Client: The site I have in mind includes a tryptophan at the very end of the target's chain. The target is an HTH arsR-type domain-containing protein from a Thermoproteota archaeon, possibly just one domain of it.

Its sequence is: MAGDYALKELLELMKLLSSETRLRILEILAEEPVYLEELARQMEMTRQAVLKHLEALSQLGIVSPLREQRGPRGPPRTFYMLNRSVHLSVHVGKGGVLLRTSSPARPERVSIEAVKRLMEEGESLVESDPDAALKLTEEALSELSDLEAYVLWLRERAARRKVYIW

My starting design, a 77-residue minibinder, is: MELEEMFEKVVDKLIESIKNGDEDAYQQLEDFLDEANLDKDEIKLFFKLFVKKVDEEDEDSALVDALIFIFKRRLRR

Structure prediction before any mutation:
């Protein structure tokens, strides 16, 4: 059950990210939030054209609008910001198609040594019990994904701290 | 009560709103800054206290990014 919905979401993410226009919008938003008018100006597009892309990105939670409320100084304005990170990996090869997504996260524990142990065990079993060896590779890939999520977590934290410095 | 103690209380309320996913945190910050009439050095102090608390609570998020945007906008003046 969850696999069918997860695959559909992954395919929609791939569709969204395959657009050069949407990737450029995401690059701009990765630096800081941007008002709709300024984003349209930087993209050299109409507000409505940019908004179409922003709505598509918002539907999967990649981008979020925030409506500014103001007093008598002028009408409320909307700015847009990254809401969540997307990390996708695709492997096509002997053994199947592996399609994974992850989010930056500080895991409770990460261990390169765990990956080393899983790989050593898998190699020792590959000829006698290839099914067990395949399962061990799936466990090792899961550990690597946690390590990668941790690296990305630190990367995004560092990027944020660069912007905090004045 | 000293200014820094007041700032810490406001920061604590903002962090609690952020933890709850409450977009009101944005408006709470705007209202506070409008009412308090802080000069730029005071805004910088408040910002430093806010970032310190974000670090202590591990609360990086899109909502925090939005609040930082407000601080930078206020300091550009």

How do they meet?

Consultant: Every structure and ranking here is a prediction, with no measured affinity behind it. The target's tryptophan, W166, and nearby Y164 lie against binder helices 3 and 4. Binder D55, D58, D60 and D65 face an arginine cluster on the target, made of R157, R160 and R161. Binder helices 2 and 4 also cover the target strands carrying L66, E68, F79 and M81. Each mutant is compared with the working design, meaning the best so far.

Client: What does A62P+R73Q do, in helix 4?

Consultant: It ranks about the same, so the working design stays. Proline rests against target N83, as alanine does. Glutamine still touches target Y35, but gives up the arginine's hydrogen bond to it and the salt bridge to target E68. Those bonds may contribute little, though the two substitutions could offset each other.

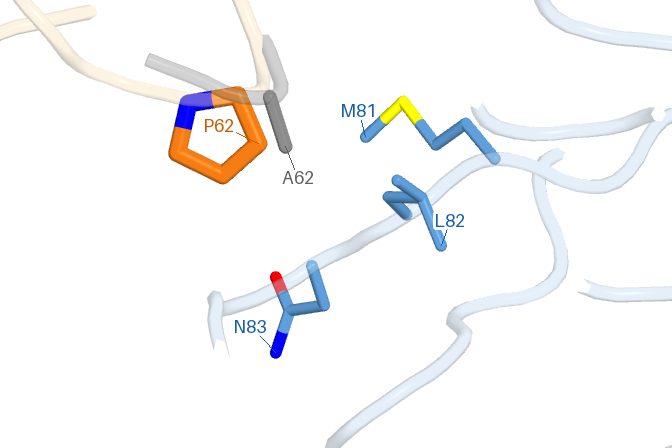
A62P near target M81, L82 and N83, with the old side chain in gray, the new one in orange and target residues in blue. Only one of the repeated predictions is pictured each time, with dashes for its possible hydrogen bonds; a bond that most other predictions lack is treated as absent in the text.

Client: And D55F, in helix 3?

Consultant: The ranking holds level, and D55 stays. The aspartate forms salt bridges with target R157 and R161. Phenylalanine instead lies against R157, R160, R161 and Y164, with a backbone hydrogen bond to R157. Arginine's flat end and long stem can accommodate a ring, so packing plausibly makes up for the lost charge pairing.

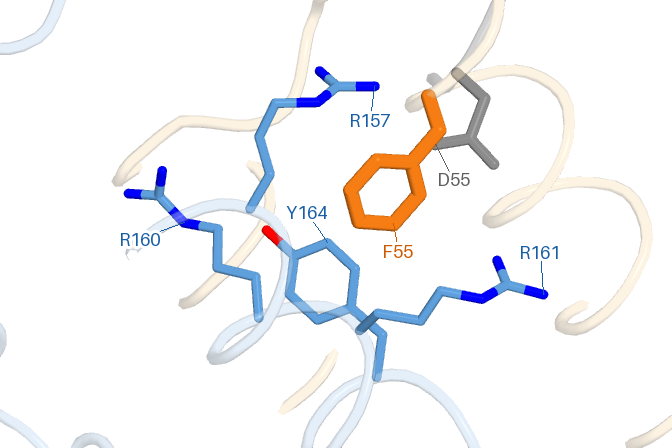
D55F with target R157, R160, R161 and Y164.

Client: How about I68V, in helix 4?

Consultant: That ranks better and becomes the working design. Both side chains sit against target Y164, valine being one carbon smaller. It may fit more comfortably beside the ring, but the contacts don't really explain the gain.

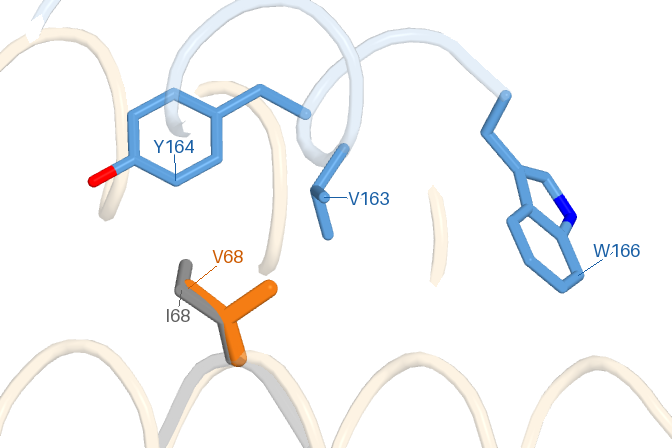
I68V beside target V163, Y164 and W166.

Client: What happens with A62P+F69A, both in helix 4?

Consultant: This mutant ranks worse and is dropped. Proline touches target M81 as well as N83. Where phenylalanine covers target P33, Y35 and F79, alanine reaches only P33. Binder D60 also loses its hold on the arginine cluster, which suggests the interface shifts. I can't assign the loss to either substitution alone.

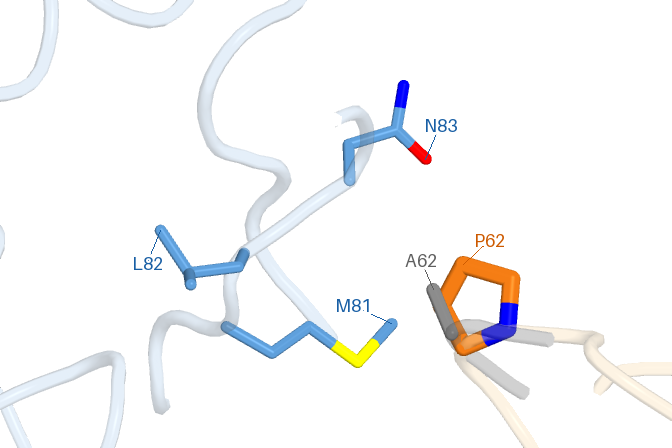
A62P, from A62P+F69A, with target M81, L82 and N83.

Client: What about S61D, in the loop before helix 4?

Consultant: It ranks far worse. The serine only grazes target R160, and with aspartate the binder has no reliably predicted placement, so there are no new contacts to read. An acid near arginines sounds attractive, but this one would crowd the already acidic binder D58, D60 and D65, and might distort the loop.

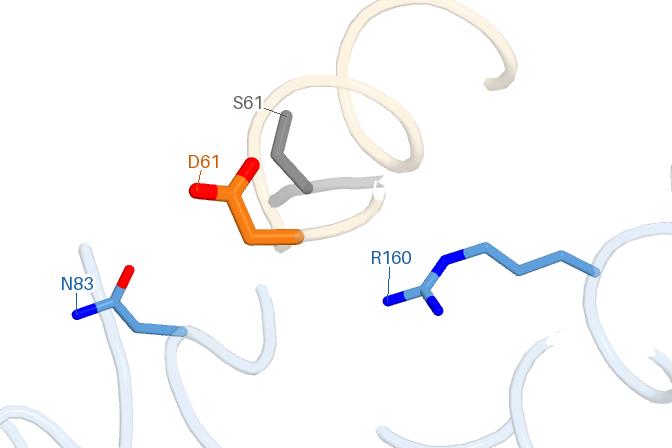
S61D near target N83 and R160.

Client: How does Y26F+E30I fare, in helix 2?

Consultant: It ranks better, and both substitutions join I68V in the working design. The tyrosine contacts target L66 and R67, hydrogen bonding to the R67 backbone, while phenylalanine settles against L66 and F79. The glutamate pairs with target R70 but also sits near E68, another negative charge. Isoleucine simply rests against E68. Less repulsion and a more nonpolar face on the strands could explain the gain, though the credit belongs to the pair.

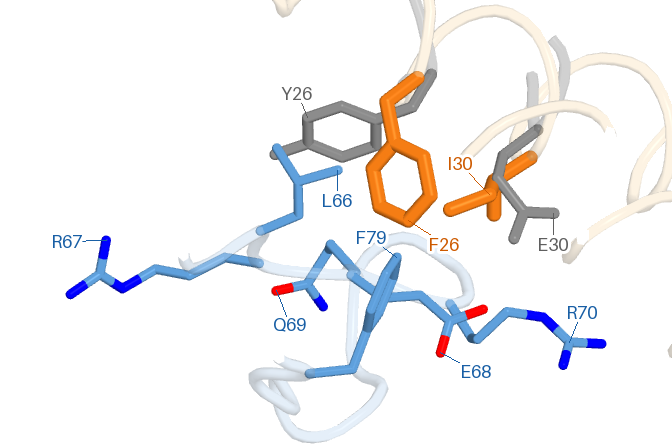
Y26F+E30I against target L66, R67, E68, Q69, R70 and F79.

Client: Does I70M, in helix 4, change anything?

Consultant: The ranking hardly moves, so I70 remains. Either side chain only brushes target E68, and exchanging similarly sized nonpolar residues at such a loose contact probably matters little.

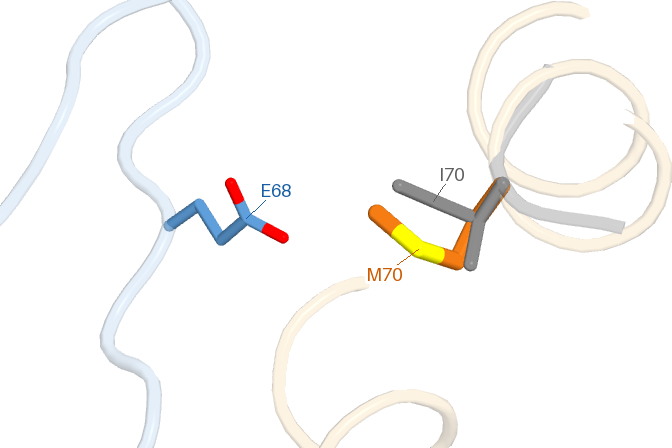
I70M near target E68.

Client: And D65S, in the same helix?

Consultant: That one ranks far worse. The aspartate lies against target R160 and forms a salt bridge with it, whereas serine just skims target P33. Binder D60 switches to pairing with R160 and abandons R157 and R161. I infer that D65 both anchors R160 and leaves D60 free to serve the other arginines.

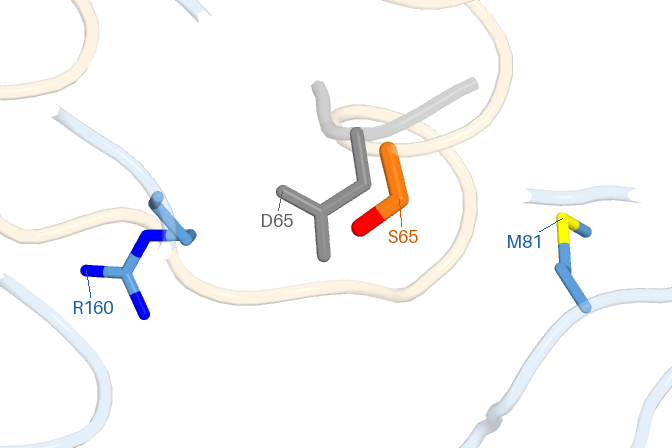
D65S with target M81 and R160.

Client: What comes of D34E+D65R, in helices 2 and 4?

Consultant: The pair ranks far worse too. In the working design, D34 makes a salt bridge with target R70, and D65 with target R160. The mutant yields no trustworthy arrangement of the two chains. A positive charge facing R160 is the likelier cause, given the serine result, but the longer acid at 34 may contribute.

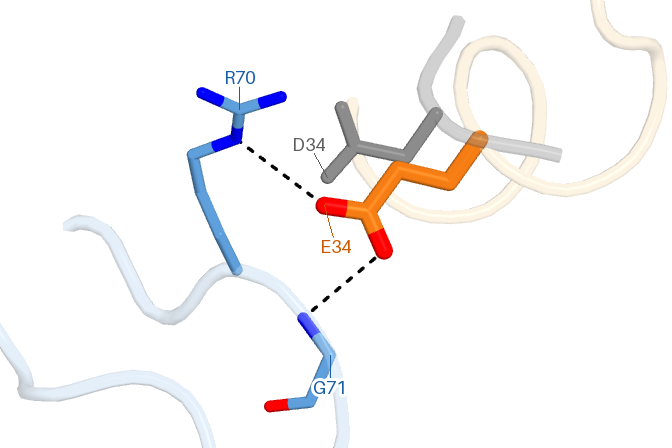
D34E, from D34E+D65R, near target R70 and G71.

Client: What about K44W+D65E, in helices 3 and 4?

Consultant: It ranks worse, so neither is kept. Tryptophan leans on target W166, as the lysine does, and glutamate preserves the salt bridge to target R160. However, binder D60 trades its bridge to R161 for one to R160, and binder K72 loses its hydrogen bond to the target's V163 backbone. Either the longer acid or the bulky ring could be displacing things.

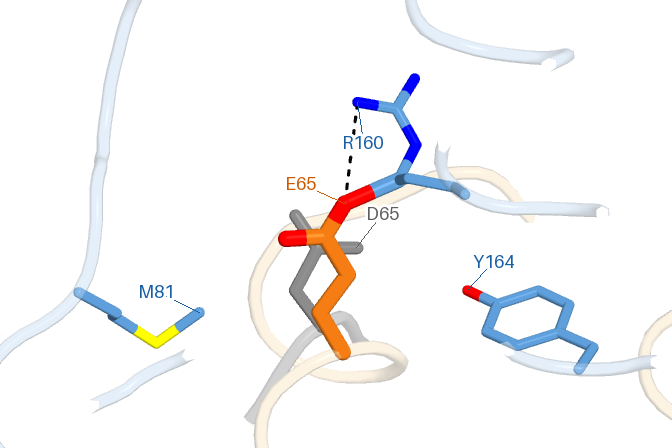
D65E, from K44W+D65E, with target M81, R160 and Y164.

Client: And Q27N+R74Y, in helices 2 and 4?

Consultant: The mutant ranks far worse. Q27 hydrogen bonds to the backbone of target Q69, while R74 sits near the similarly charged target R70. After the change, the model cannot place the binder with confidence. Asparagine may be too short to reach that backbone, or tyrosine may fit badly, and this result can't separate the two.

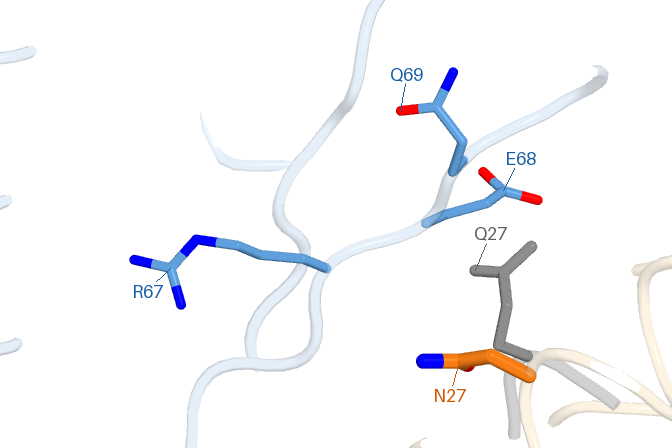
Q27N near target R67, E68 and Q69, with the mutant laid onto the earlier design's pose.

Client: How does R73V do, in helix 4?

Consultant: It ranks much the same and isn't adopted. In this working design the arginine lies near target R77, another positive charge, and valine makes no consistent contact. Together with the R73Q-containing mutant, that suggests the interface depends little on this side chain.

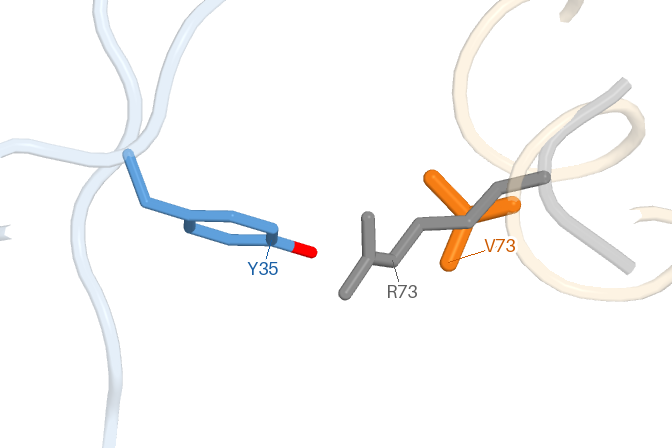
R73V near target Y35.

Client: What does D60G do, in the loop before helix 4?

Consultant: Glycine ranks worse. The aspartate bridges target R157 and R161 and lies against R160, and glycine keeps none of that. Losing a charge amid the arginines is the likely cost, perhaps along with a floppier loop.

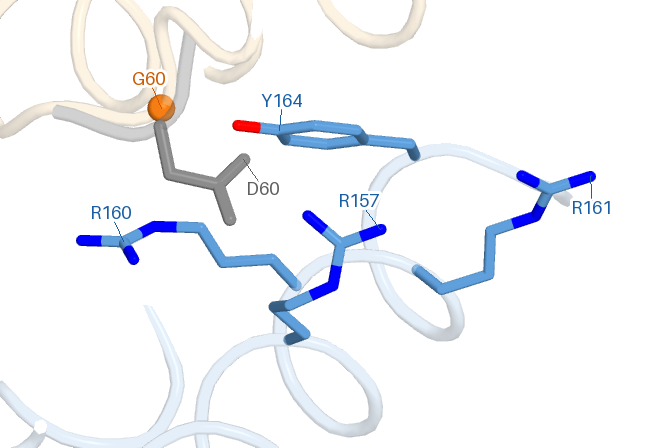
D60G with target R157, R160, R161 and Y164.

Client: And D34Y, in helix 2?

Consultant: It also ranks worse. The aspartate's packing and salt bridge with target R70 disappear, and tyrosine makes only glancing contact with target E68. The ring apparently finds no surface to compensate for the lost pairing.

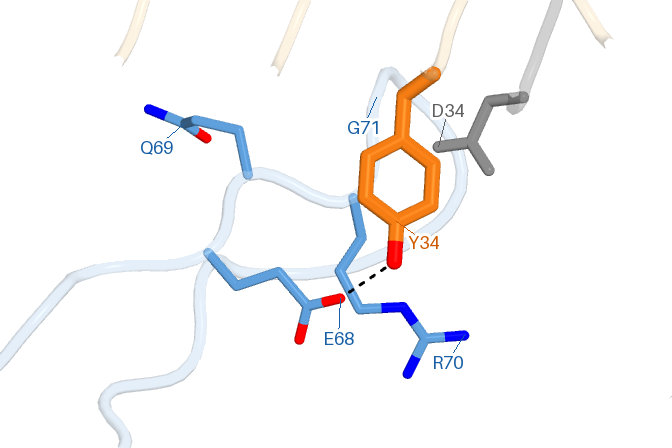
D34Y near target E68, Q69, R70 and G71.

Client: How about F47L+V51F, in helix 3?

Consultant: Together they rank worse. F47 and V51 both sit on target Y164. In the mutant, leucine contacts target W166 instead, and the new phenylalanine touches both rings. Across the interface, binder F26 leaves target F79, I30 leaves E68, and Q27 loses its bond to Q69. Relocating the bulk may tilt the binder and lift helix 2 off the strands.

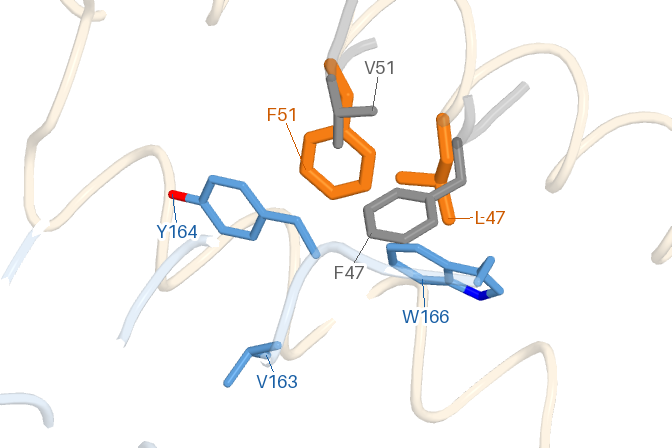
F47L+V51F beside target V163, Y164 and W166.

Client: What about F69A alone, in helix 4?

Consultant: This ranks better and is carried forward. Alanine keeps the phenylalanine's contacts with target P33 and F79. Binder A62 moves from target N83 to M81, A66 moves from M81 to F79, and L63 gains target L66, although D34 no longer packs against R70. Removing the ring may let helix 4 seat more closely on the strands. The earlier A62P+F69A ranks worse, but it carries the proline and lacks Y26F+E30I, so the benefit seems to depend on context.

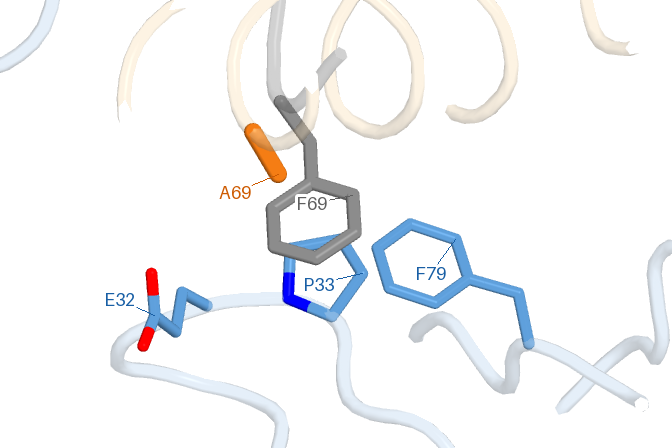
F69A with target E32, P33 and F79.

Client: Which design is best overall?

Consultant: The one with Y26F+E30I+I68V+F69A, which ranks far better than the start and has a confidently predicted interface.

Its sequence is: MELEEMFEKVVDKLIESIKNGDEDAFQQLIDFLDEANLDKDEIKLFFKLFVKKVDEEDEDSALVDALVAIFKRRLRR

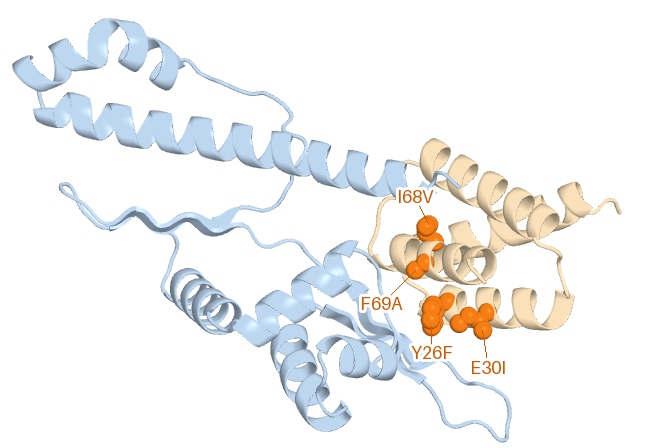
The final complex, with the target in pale blue, the binder in pale orange and side chains that differ from the start as orange spheres.

Client: So what does this target want from a binder?

Consultant: The predictions favor well-placed acids at the target's arginine cluster, above all binder D65 against R160, with D60 between R157 and R161. Binder position 55 accepts an acid or an aromatic ring, and aspartate is preferred over tyrosine at 34.

Around target Y164 and W166, they favor nonpolar packing from binder F47, V51 and the compact V68, with K72 bonding to the nearby backbone. Over the target's strands, they favor binder F26 and I30 as a pair and, in that setting, a small A69 against P33 and F79. Binder Q27 is worth keeping for its backbone hydrogen bond, though the evidence comes from a double mutant. Positions 70 and 73 look tolerant.

As for what to avoid, the predictions argue against removing the acid at 60 or 65, adding one at 61, or moving the ring from 47 to 51. More charge or bulk is no gain in itself, and each side chain has to suit its spot without unseating the rest.